Side-chain swaps in an antibody Fv modelled against a phosphopantetheine attachment site

A valine on the face of a helix, flanked by isoleucines and charged side chains, marks the site considered here. The target is the phosphopantetheine attachment site of Ruminiclostridium cellobioparum, possibly one domain of a larger protein, and the binder is an antibody Fv. The structures and all effects on binding are computed, so they are plausible estimates and not measurements.

Target sequence: MIQEKIKHIIAKNLDLQVPLQDIRIDTKLADIGISSITFIKIIVAIETEFDFQFDDVNLDYGKYPDLGSLISYVQFKVNE

Starting design: VH: EVQLVESGGGLVQPGGSLRLSCAASGFTIIRPLIHWVRQAPGKGLEWVGWIYPYYGVTDYADSVKGRFTISADTSKNTAYLQMNSLRAEDTAVYYCARFFRKKTETDYWGQGTLVTVSS VL: DIQMTQSPSSLSASVGDRVTITCRASQDIFDSLAWYQQKPGKAPKLLIYSADKLLSGVPSRFSGSGSGTDFTLTISSLQPEDFATYYCQQHYVQDYTFGQGTKVEIK

The predicted pose of the binder on its target:
Amino acid sequence: MIQEKIKHIIAKNLDLQVPLQDIRIDTKLADIGISSITFIKIIVAIETEFDFQFDDVNLDYGKYPDLGSLISYVQFKVNE
Amino acid sequence: EVQLVESGGGLVQPGGSLRLSCAASGFTIIRPLIHWVRQAPGKGLEWVGWIYPYYGVTDYADSVKGRFTISADTSKNTAYLQMNSLRAEDTAVYYCARFFRKKTETDYWGQGTLVTVSS
Amino acid sequence: DIQMTQSPSSLSASVGDRVTITCRASQDIFDSLAWYQQKPGKAPKLLIYSADKLLSGVPSRFSGSGSGTDFTLTISSLQPEDFATYYCQQHYVQDYTFGQGTKVEIK
């Protein structure tokens, strides 16, 4: 549920040409062309969908080498 | 004690402009999304757009994109809806709202302000 | 935008009846669906969030179900105060849209 929702949020905000099923846990966020503005929109969507606020140190997309690391952070915040 | 109050509605001619205000109390307009939702007389609800004041990021429904602008002044704890190039179909009661968060809060809506676009 | 289609657009029912309203999304929205009640001259009021989560203070006769594209609001035993217009609203991926509404009238 969390993983699939995050994939859909990313796909919607990036207008990806890649099928959703090809976005994997080890997909590097740099490889899918995220701009700083687009990442902020992804954060807003995650915050509203999962009802938490990102910690300030986690607002930089460079903090997340791949999708799996972002998902792990979201899972941590949801279960906190 | 959370309260949203819209103001600035009125009669305006087609092609005209109008700015609505949404004054908040009981919370700070920073992190919550603030939405604008309208309802034409006798019709259903239509989402207009939102602002996330912390980042200054906005989004809009296709029907108003390019004509409407949402902004916020956090020092006045107020959000705004600037409506330009108004058309008859923009006639509606305009609500501002803070939608529900999954924690035990409820949604909050203002009372609405009527905008009439007519010759 | 994700399109939300409600059915029926109106219905007539008696106090005590079981009422069912459906909402269909044009794409998978998982459980990101809310149900609102609106009475004439009033702002909408949230009843259910995340498809099936009843808001605190909302009577237990209201229930929601569904996931993906098909969702249902059920009122198990209609009360006089339940005559209103009901809207579904999706809040998936920042793309907020409402259904067209279902008016529930007294028979």

Binder residues are labelled HC (heavy chain) or LC (light chain), and unlabelled residues belong to the target. Numbering is sequential along each chain and follows no antibody scheme. At the start, HC Trp50, HC Tyr52 and HC Tyr55 of CDR-H2 gather around that valine, Val44. CDR-H1 and CDR-H3 reach the acidic Glu47, Asp51 and Asp56, while the light chain covers the helix bearing Lys5, His8 and Lys12. Each step is made from, and compared with, the best design so far, called the reference.

Step 1, HC Y52L/R101S with LC F30L/S32K, is predicted to weaken binding greatly. In the reference, HC Tyr52 rests on Val44 and hydrogen-bonds to Glu47, and HC Arg101 pairs with Asp51. LC Phe30 covers Met1, Glu4 and Lys5, and LC Ser32 hydrogen-bonds to Glu49. The variant cannot be placed reliably on the target, so its contacts are unknown and no single swap can be blamed.

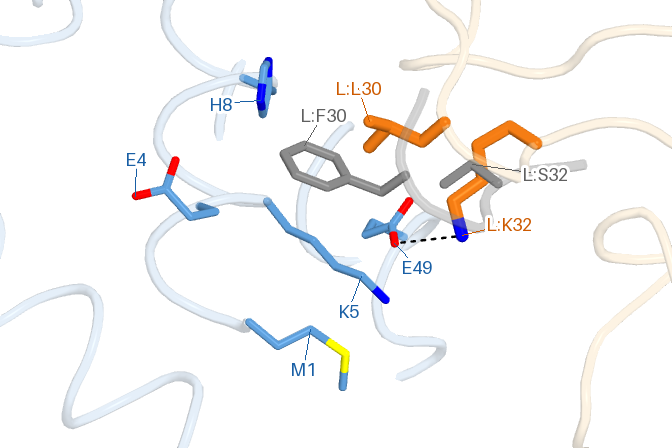
LC F30L/S32K near Met1, Glu4, Lys5, His8 and Glu49, with old side chains gray, new ones orange and target residues blue. These views use one predicted model apiece and draw its polar contacts as dashes; the text follows the consensus of the predictions, so the two can differ.

Step 2, HC V57L, leaves the modelled interaction about as strong as before. This CDR-H2 valine lies against Lys41, and the longer leucine also reaches Ile40. The added nonpolar contact brings no evident benefit, and valine stays.

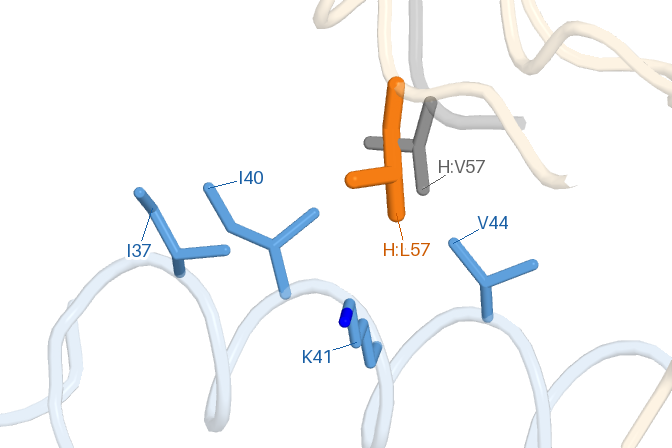
HC V57L with target Ile37, Ile40, Lys41 and Val44.

Step 3 combines HC R31W with LC F30W/D31N/Y92Q, and the result is expected to be a much weaker binder. The swaps remove the charges that link HC Arg31 to Glu47 and Asp56 and LC Asp31 to Lys5. They also enlarge the ring of LC Phe30 and take away LC Tyr92, which leans on His8 and hydrogen-bonds to it. Lost charge pairing and altered shape could both matter, but there is no dependable model of this complex to tell them apart.

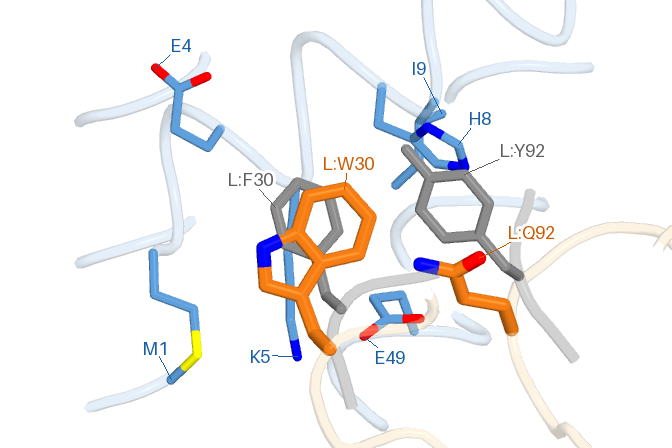
LC F30W/Y92Q with target Met1, Glu4, Lys5, His8, Ile9 and Glu49.

With HC Y52I and LC F30Y/S32A/V93L in step 4, the modelled interaction gets weaker. HC Ile52 still meets Val44 but has no hydroxyl for Glu47, and LC Ala32 likewise gives up the bond to Glu49. LC Tyr30 retains only Lys5. LC Leu93 keeps the valine's contacts with His8, Ile9 and Lys12 and adds a backbone hydrogen bond to Lys12, while HC Tyr55 picks up Ile43 and Glu47. The lost side-chain hydrogen bonds may outweigh these gains, although the swaps are not separated.

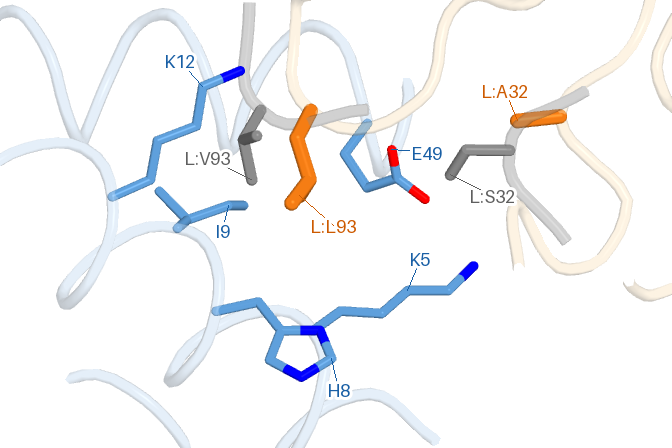
LC S32A/V93L with target Lys5, His8, Ile9, Lys12 and Glu49.

Step 5, HC R31G alone, is predicted to impair binding. The CDR-H1 arginine forms salt bridges with Glu47 and Asp56 and lies along Gln53, whereas glycine makes no lasting contact. HC Tyr55 again gains Ile43 and a hydrogen bond to Glu47, without making up the difference. A long, positive side chain appears to suit this acidic edge, though glycine may also loosen the loop.

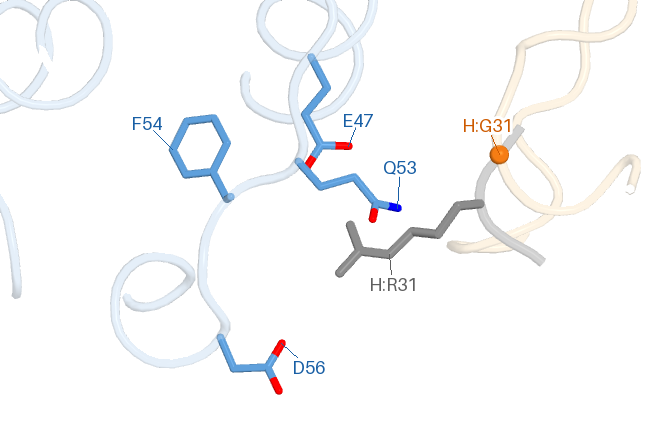
HC R31G with target Glu47, Gln53, Phe54 and Asp56.

In step 6, HC Y52R/Y55N with LC Y96T makes the modelled interaction far weaker. The reference uses HC Tyr52 to cover Val44 and HC Tyr55 to cover Ile40, Val44 and Leu59, while LC Tyr96 only grazes Thr48. No trustworthy arrangement emerges for the variant. Charged or small polar side chains are plausibly poor substitutes for rings over this hydrophobic patch.

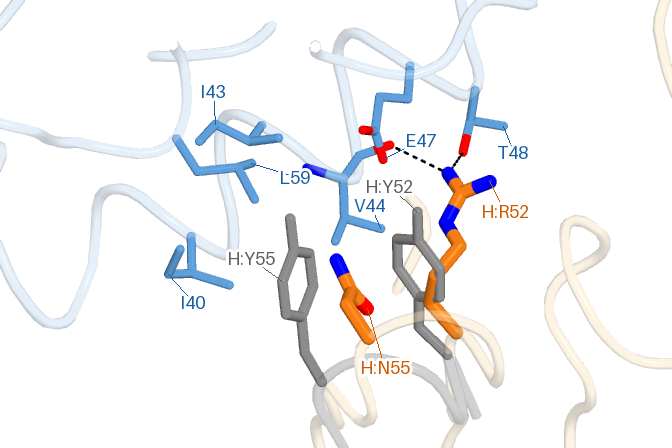
HC Y52R/Y55N with target Ile40, Ile43, Val44, Glu47, Thr48 and Leu59.

Step 7, HC R101Q, has little effect on predicted binding. The salt bridge from this CDR-H3 arginine to Asp51 gives way to a glancing contact from glutamine. That ion pair seems to contribute little, as is common where water competes for surface charges. The reference is unchanged.

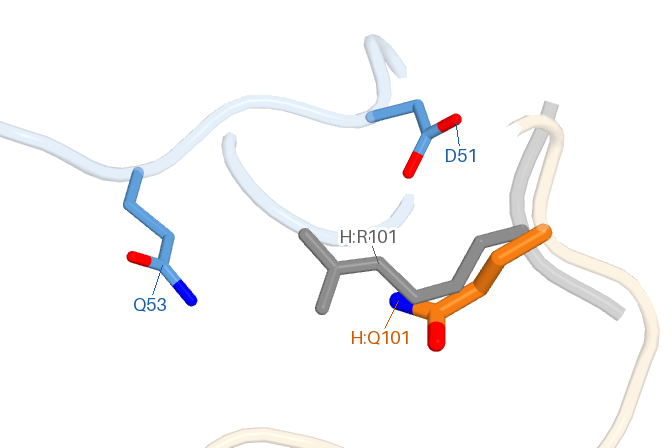
HC R101Q with target Asp51 and Gln53.

Step 8 brings HC Y54F/K103R and LC D31S, and the design is expected to bind about as well as the reference. HC residue 54 has no persistent target contact with either ring. HC Arg103 lies against Asp51 as the lysine does and adds a salt bridge to it. LC Ser31 loses the aspartate's salt bridge to Lys5 but also ends its close approach to the like-charged Glu49. These effects may cancel or may each be small, and none of the swaps is retained.

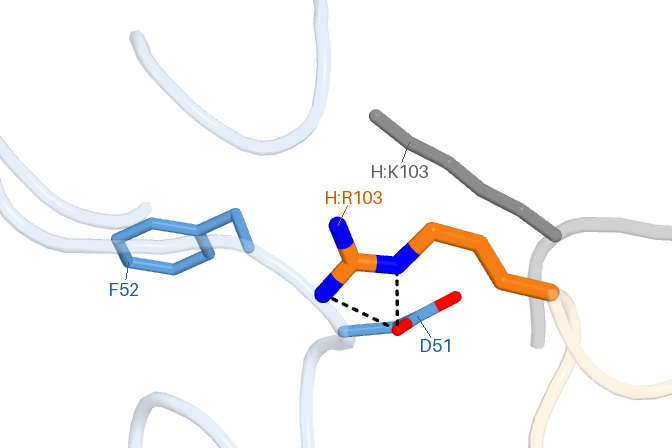
HC K103R with target Asp51 and Phe52.

After LC D28Y in step 9, predicted binding is essentially unchanged. Neither aspartate nor tyrosine at this CDR-L1 position engages the target steadily, which probably explains why so large a chemical change matters so little. Aspartate stays.

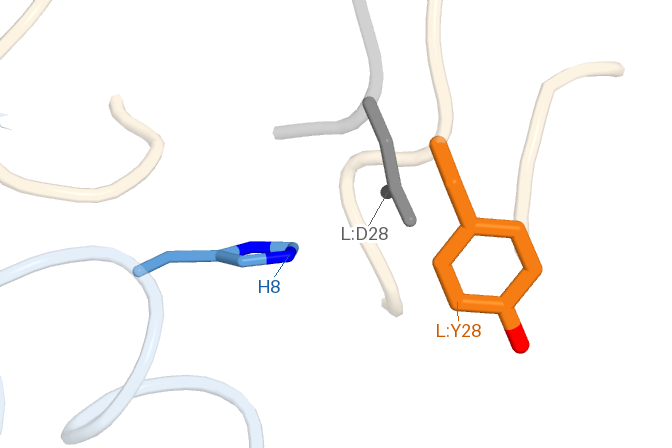
LC D28Y with target His8.

Step 10, HC K103R with LC V93A/Q94N, is predicted to strengthen binding. In CDR-L3, LC Asn94 keeps the glutamine's contact with Ala45 and adds a hydrogen bond to the backbone of Lys41. The smaller LC Ala93 lets go of His8 and Ile9 but stays on Lys12, and HC Arg103 now only brushes Asp51.

The rest of the interface shifts too. HC Arg31 gains Leu59 and a hydrogen bond to the backbone of target Phe54, and HC Tyr52 trades its bond to Glu47 for contact with Ile40. HC Leu33 leaves Thr48, and LC Tyr92 loses its hydrogen bond to His8. Shorter CDR-L3 side chains may let the Fv settle differently, but no swap is isolated. All three are carried forward in the new reference.

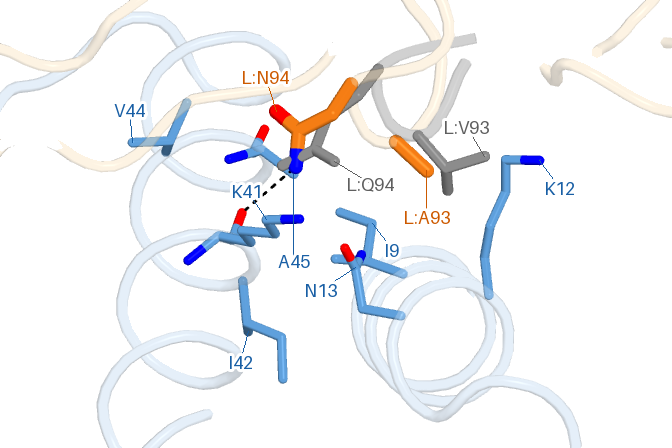
LC V93A/Q94N with target Ile9, Lys12, Asn13, Lys41, Val44 and Ala45.

Step 11, HC Y55F/R101A with LC Y92K/Y96K, yields what is expected to be a far weaker binder. HC Phe55 preserves the contacts with Ile40 and Leu59, but HC Ala101 no longer reaches Thr48, where the arginine now rests. LC Lys92 keeps His8 and loses Lys12, and LC Lys96 skims Thr48 as the tyrosine does. Nearby, LC His91 slips off Thr48 and LC Asp95 loses its packing against Lys12. Added positive charge near Lys12 may unsettle CDR-L3, although the heavy-chain swaps could contribute.

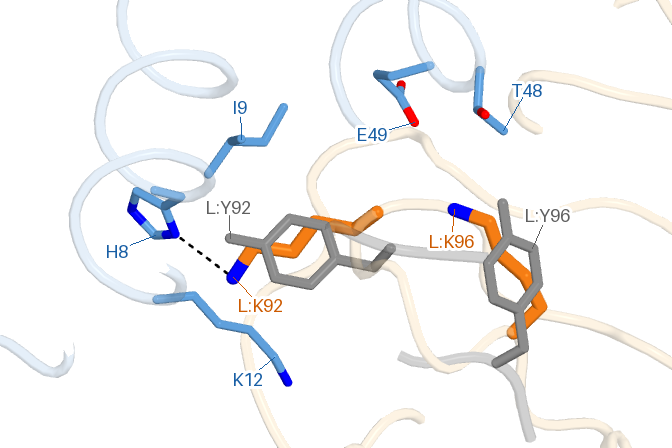
LC Y92K/Y96K with target His8, Ile9, Lys12, Thr48 and Glu49.

In step 12, HC V57L with LC H91S/D95T is predicted to weaken binding. HC Leu57 touches Lys41 and Val44, where valine touches Ile40 and Lys41. LC Ser91 loses the histidine's contact with Thr48 and its hydrogen bond to Glu49, and LC Thr95 replaces a salt bridge to Lys12 with a marginal contact. HC Arg31 also parts from target Phe54, Asp56 and Leu59, though HC Tyr52 regains Glu47. Thinner CDR-L3 contact is a possible cause, and the step 10 design remains the reference.

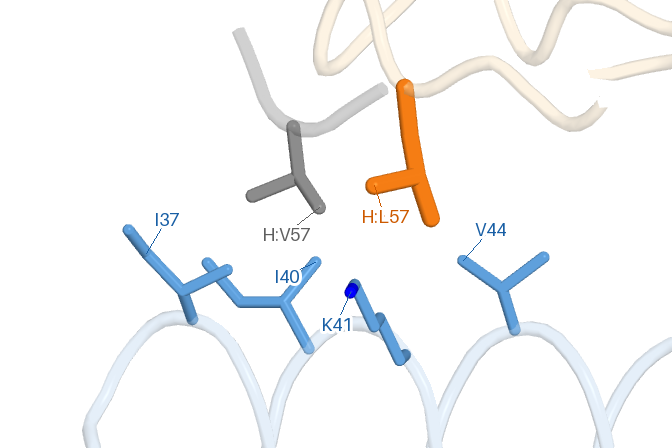
HC V57L beside target Ile37, Ile40, Lys41 and Val44.

With HC I30S and LC F30I/S32N/H91D in step 13, the modelled interaction gets stronger. LC Asn32 hydrogen-bonds to both Lys5 and Glu49, where serine reaches only Glu49. An amide can accept and donate at once, which may suit this oppositely charged pair. LC Ile30 stays on Glu4 and Lys5 but drops His8, LC Asp91 gives up the histidine's contacts and scarcely meets Glu49, and HC residue 30 remains off the interface.

Elsewhere, HC Leu33 returns to Thr48, HC Tyr52 bonds to Glu47, and HC Thr58 gains a backbone hydrogen bond to Lys41. HC Arg31 loses the same partners as in step 12, so that loss alone is unlikely to explain the earlier result. The four swaps enter the reference together, with their individual shares unknown.

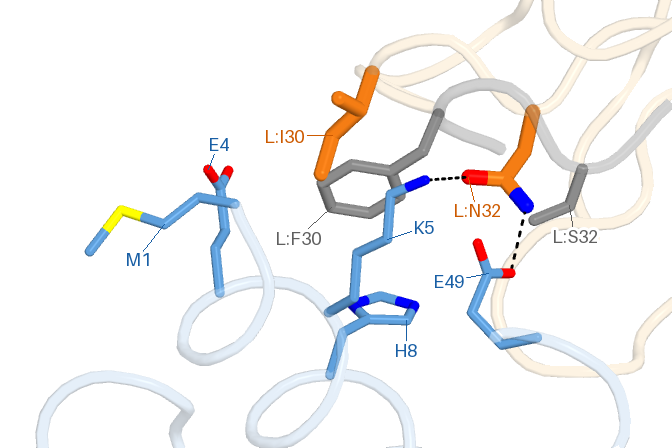
LC F30I/S32N with target Met1, Glu4, Lys5, His8 and Glu49.

Step 14, LC D95T alone, is predicted to improve binding. Threonine still lies against Lys12 but cannot form the aspartate's salt bridge, so the contacts do not explain the gain. One possibility is that CDR-L3, which now carries LC Asp91, does better with one acid fewer. The same swap belongs to the unfavorable set in step 12, so either its companions mask it there or its effect depends on the surrounding sequence. It joins the reference.

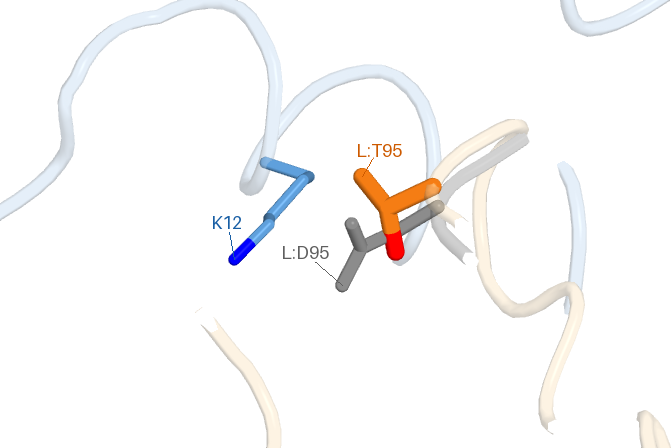
LC D95T with target Lys12.

Step 15, HC Y55K with LC I30L/Y92S, is predicted to impair binding severely. HC Lys55 holds only Ile40 of the patch that tyrosine spans, giving up Val44 and Leu59. LC Ser92 still hydrogen-bonds to His8 but lacks the ring that lies over His8 and Lys12. LC Leu30 meets Lys5 and His8, whereas isoleucine in this reference also reaches Glu4. Among other shifts, HC Tyr52 loses Glu47 and HC Leu33 moves from Thr48 to Val44. Reduced aromatic coverage is a likely cause, and the swaps are dropped.

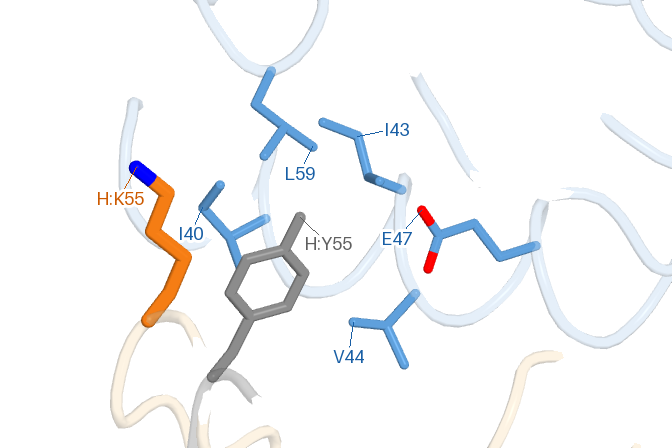
HC Y55K with target Ile40, Ile43, Val44, Glu47 and Leu59.

The best design overall is that of step 14, which carries HC I30S/K103R and LC F30I/S32N/H91D/V93A/Q94N/D95T. It is expected to be a much stronger binder than the starting Fv, and its interface is modelled with confidence.

Final design: VH: EVQLVESGGGLVQPGGSLRLSCAASGFTISRPLIHWVRQAPGKGLEWVGWIYPYYGVTDYADSVKGRFTISADTSKNTAYLQMNSLRAEDTAVYYCARFFRKRTETDYWGQGTLVTVSS VL: DIQMTQSPSSLSASVGDRVTITCRASQDIIDNLAWYQQKPGKAPKLLIYSADKLLSGVPSRFSGSGSGTDFTLTISSLQPEDFATYYCQQDYANTYTFGQGTKVEIK

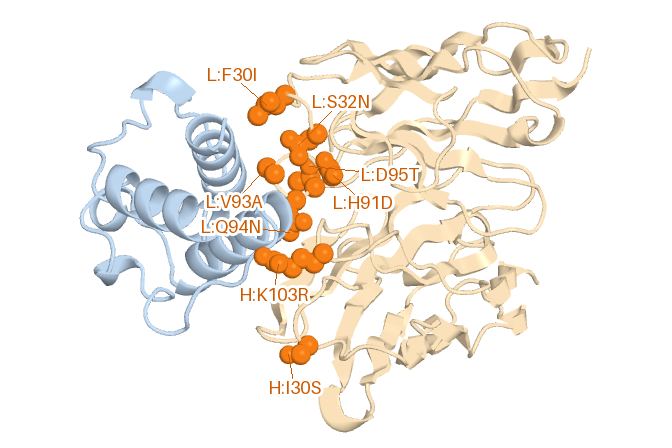
The whole final complex, with the target pale blue, the binder pale orange and side chains that differ from the start as orange spheres.

Against this target, the predictions favor aromatic cover over Ile40, Val44 and Leu59, supplied by HC Trp50, HC Tyr52 and HC Tyr55, and over His8 and Lys12, supplied by LC Tyr92. Every set that replaces one of these tyrosines weakens predicted binding, although none is swapped alone and the tryptophan is never varied. At the acidic edge, arginine is preferred to glycine at HC 31, even though only its contact with Gln53 persists in the final model. HC Arg101 and HC Arg103 lie against Asp51, but a salt bridge there appears optional.

On the light chain, the favored combination has isoleucine at LC 30 against Glu4, Lys5 and His8, and an amide at LC 32 between Lys5 and Glu49. Compact, neutral residues fill LC 93 to 95, facing Ile9, Lys12, Ala45 and Thr48. Of these choices, only LC Thr95 is supported by a single swap. The predictions offer no reward for extra bulk at HC 57 or LC 28. They argue against removing the HC Arg31 side chain, and against combinations that put lysine at LC 32, 92 or 96 or exchange the interface tyrosines for small or charged residues.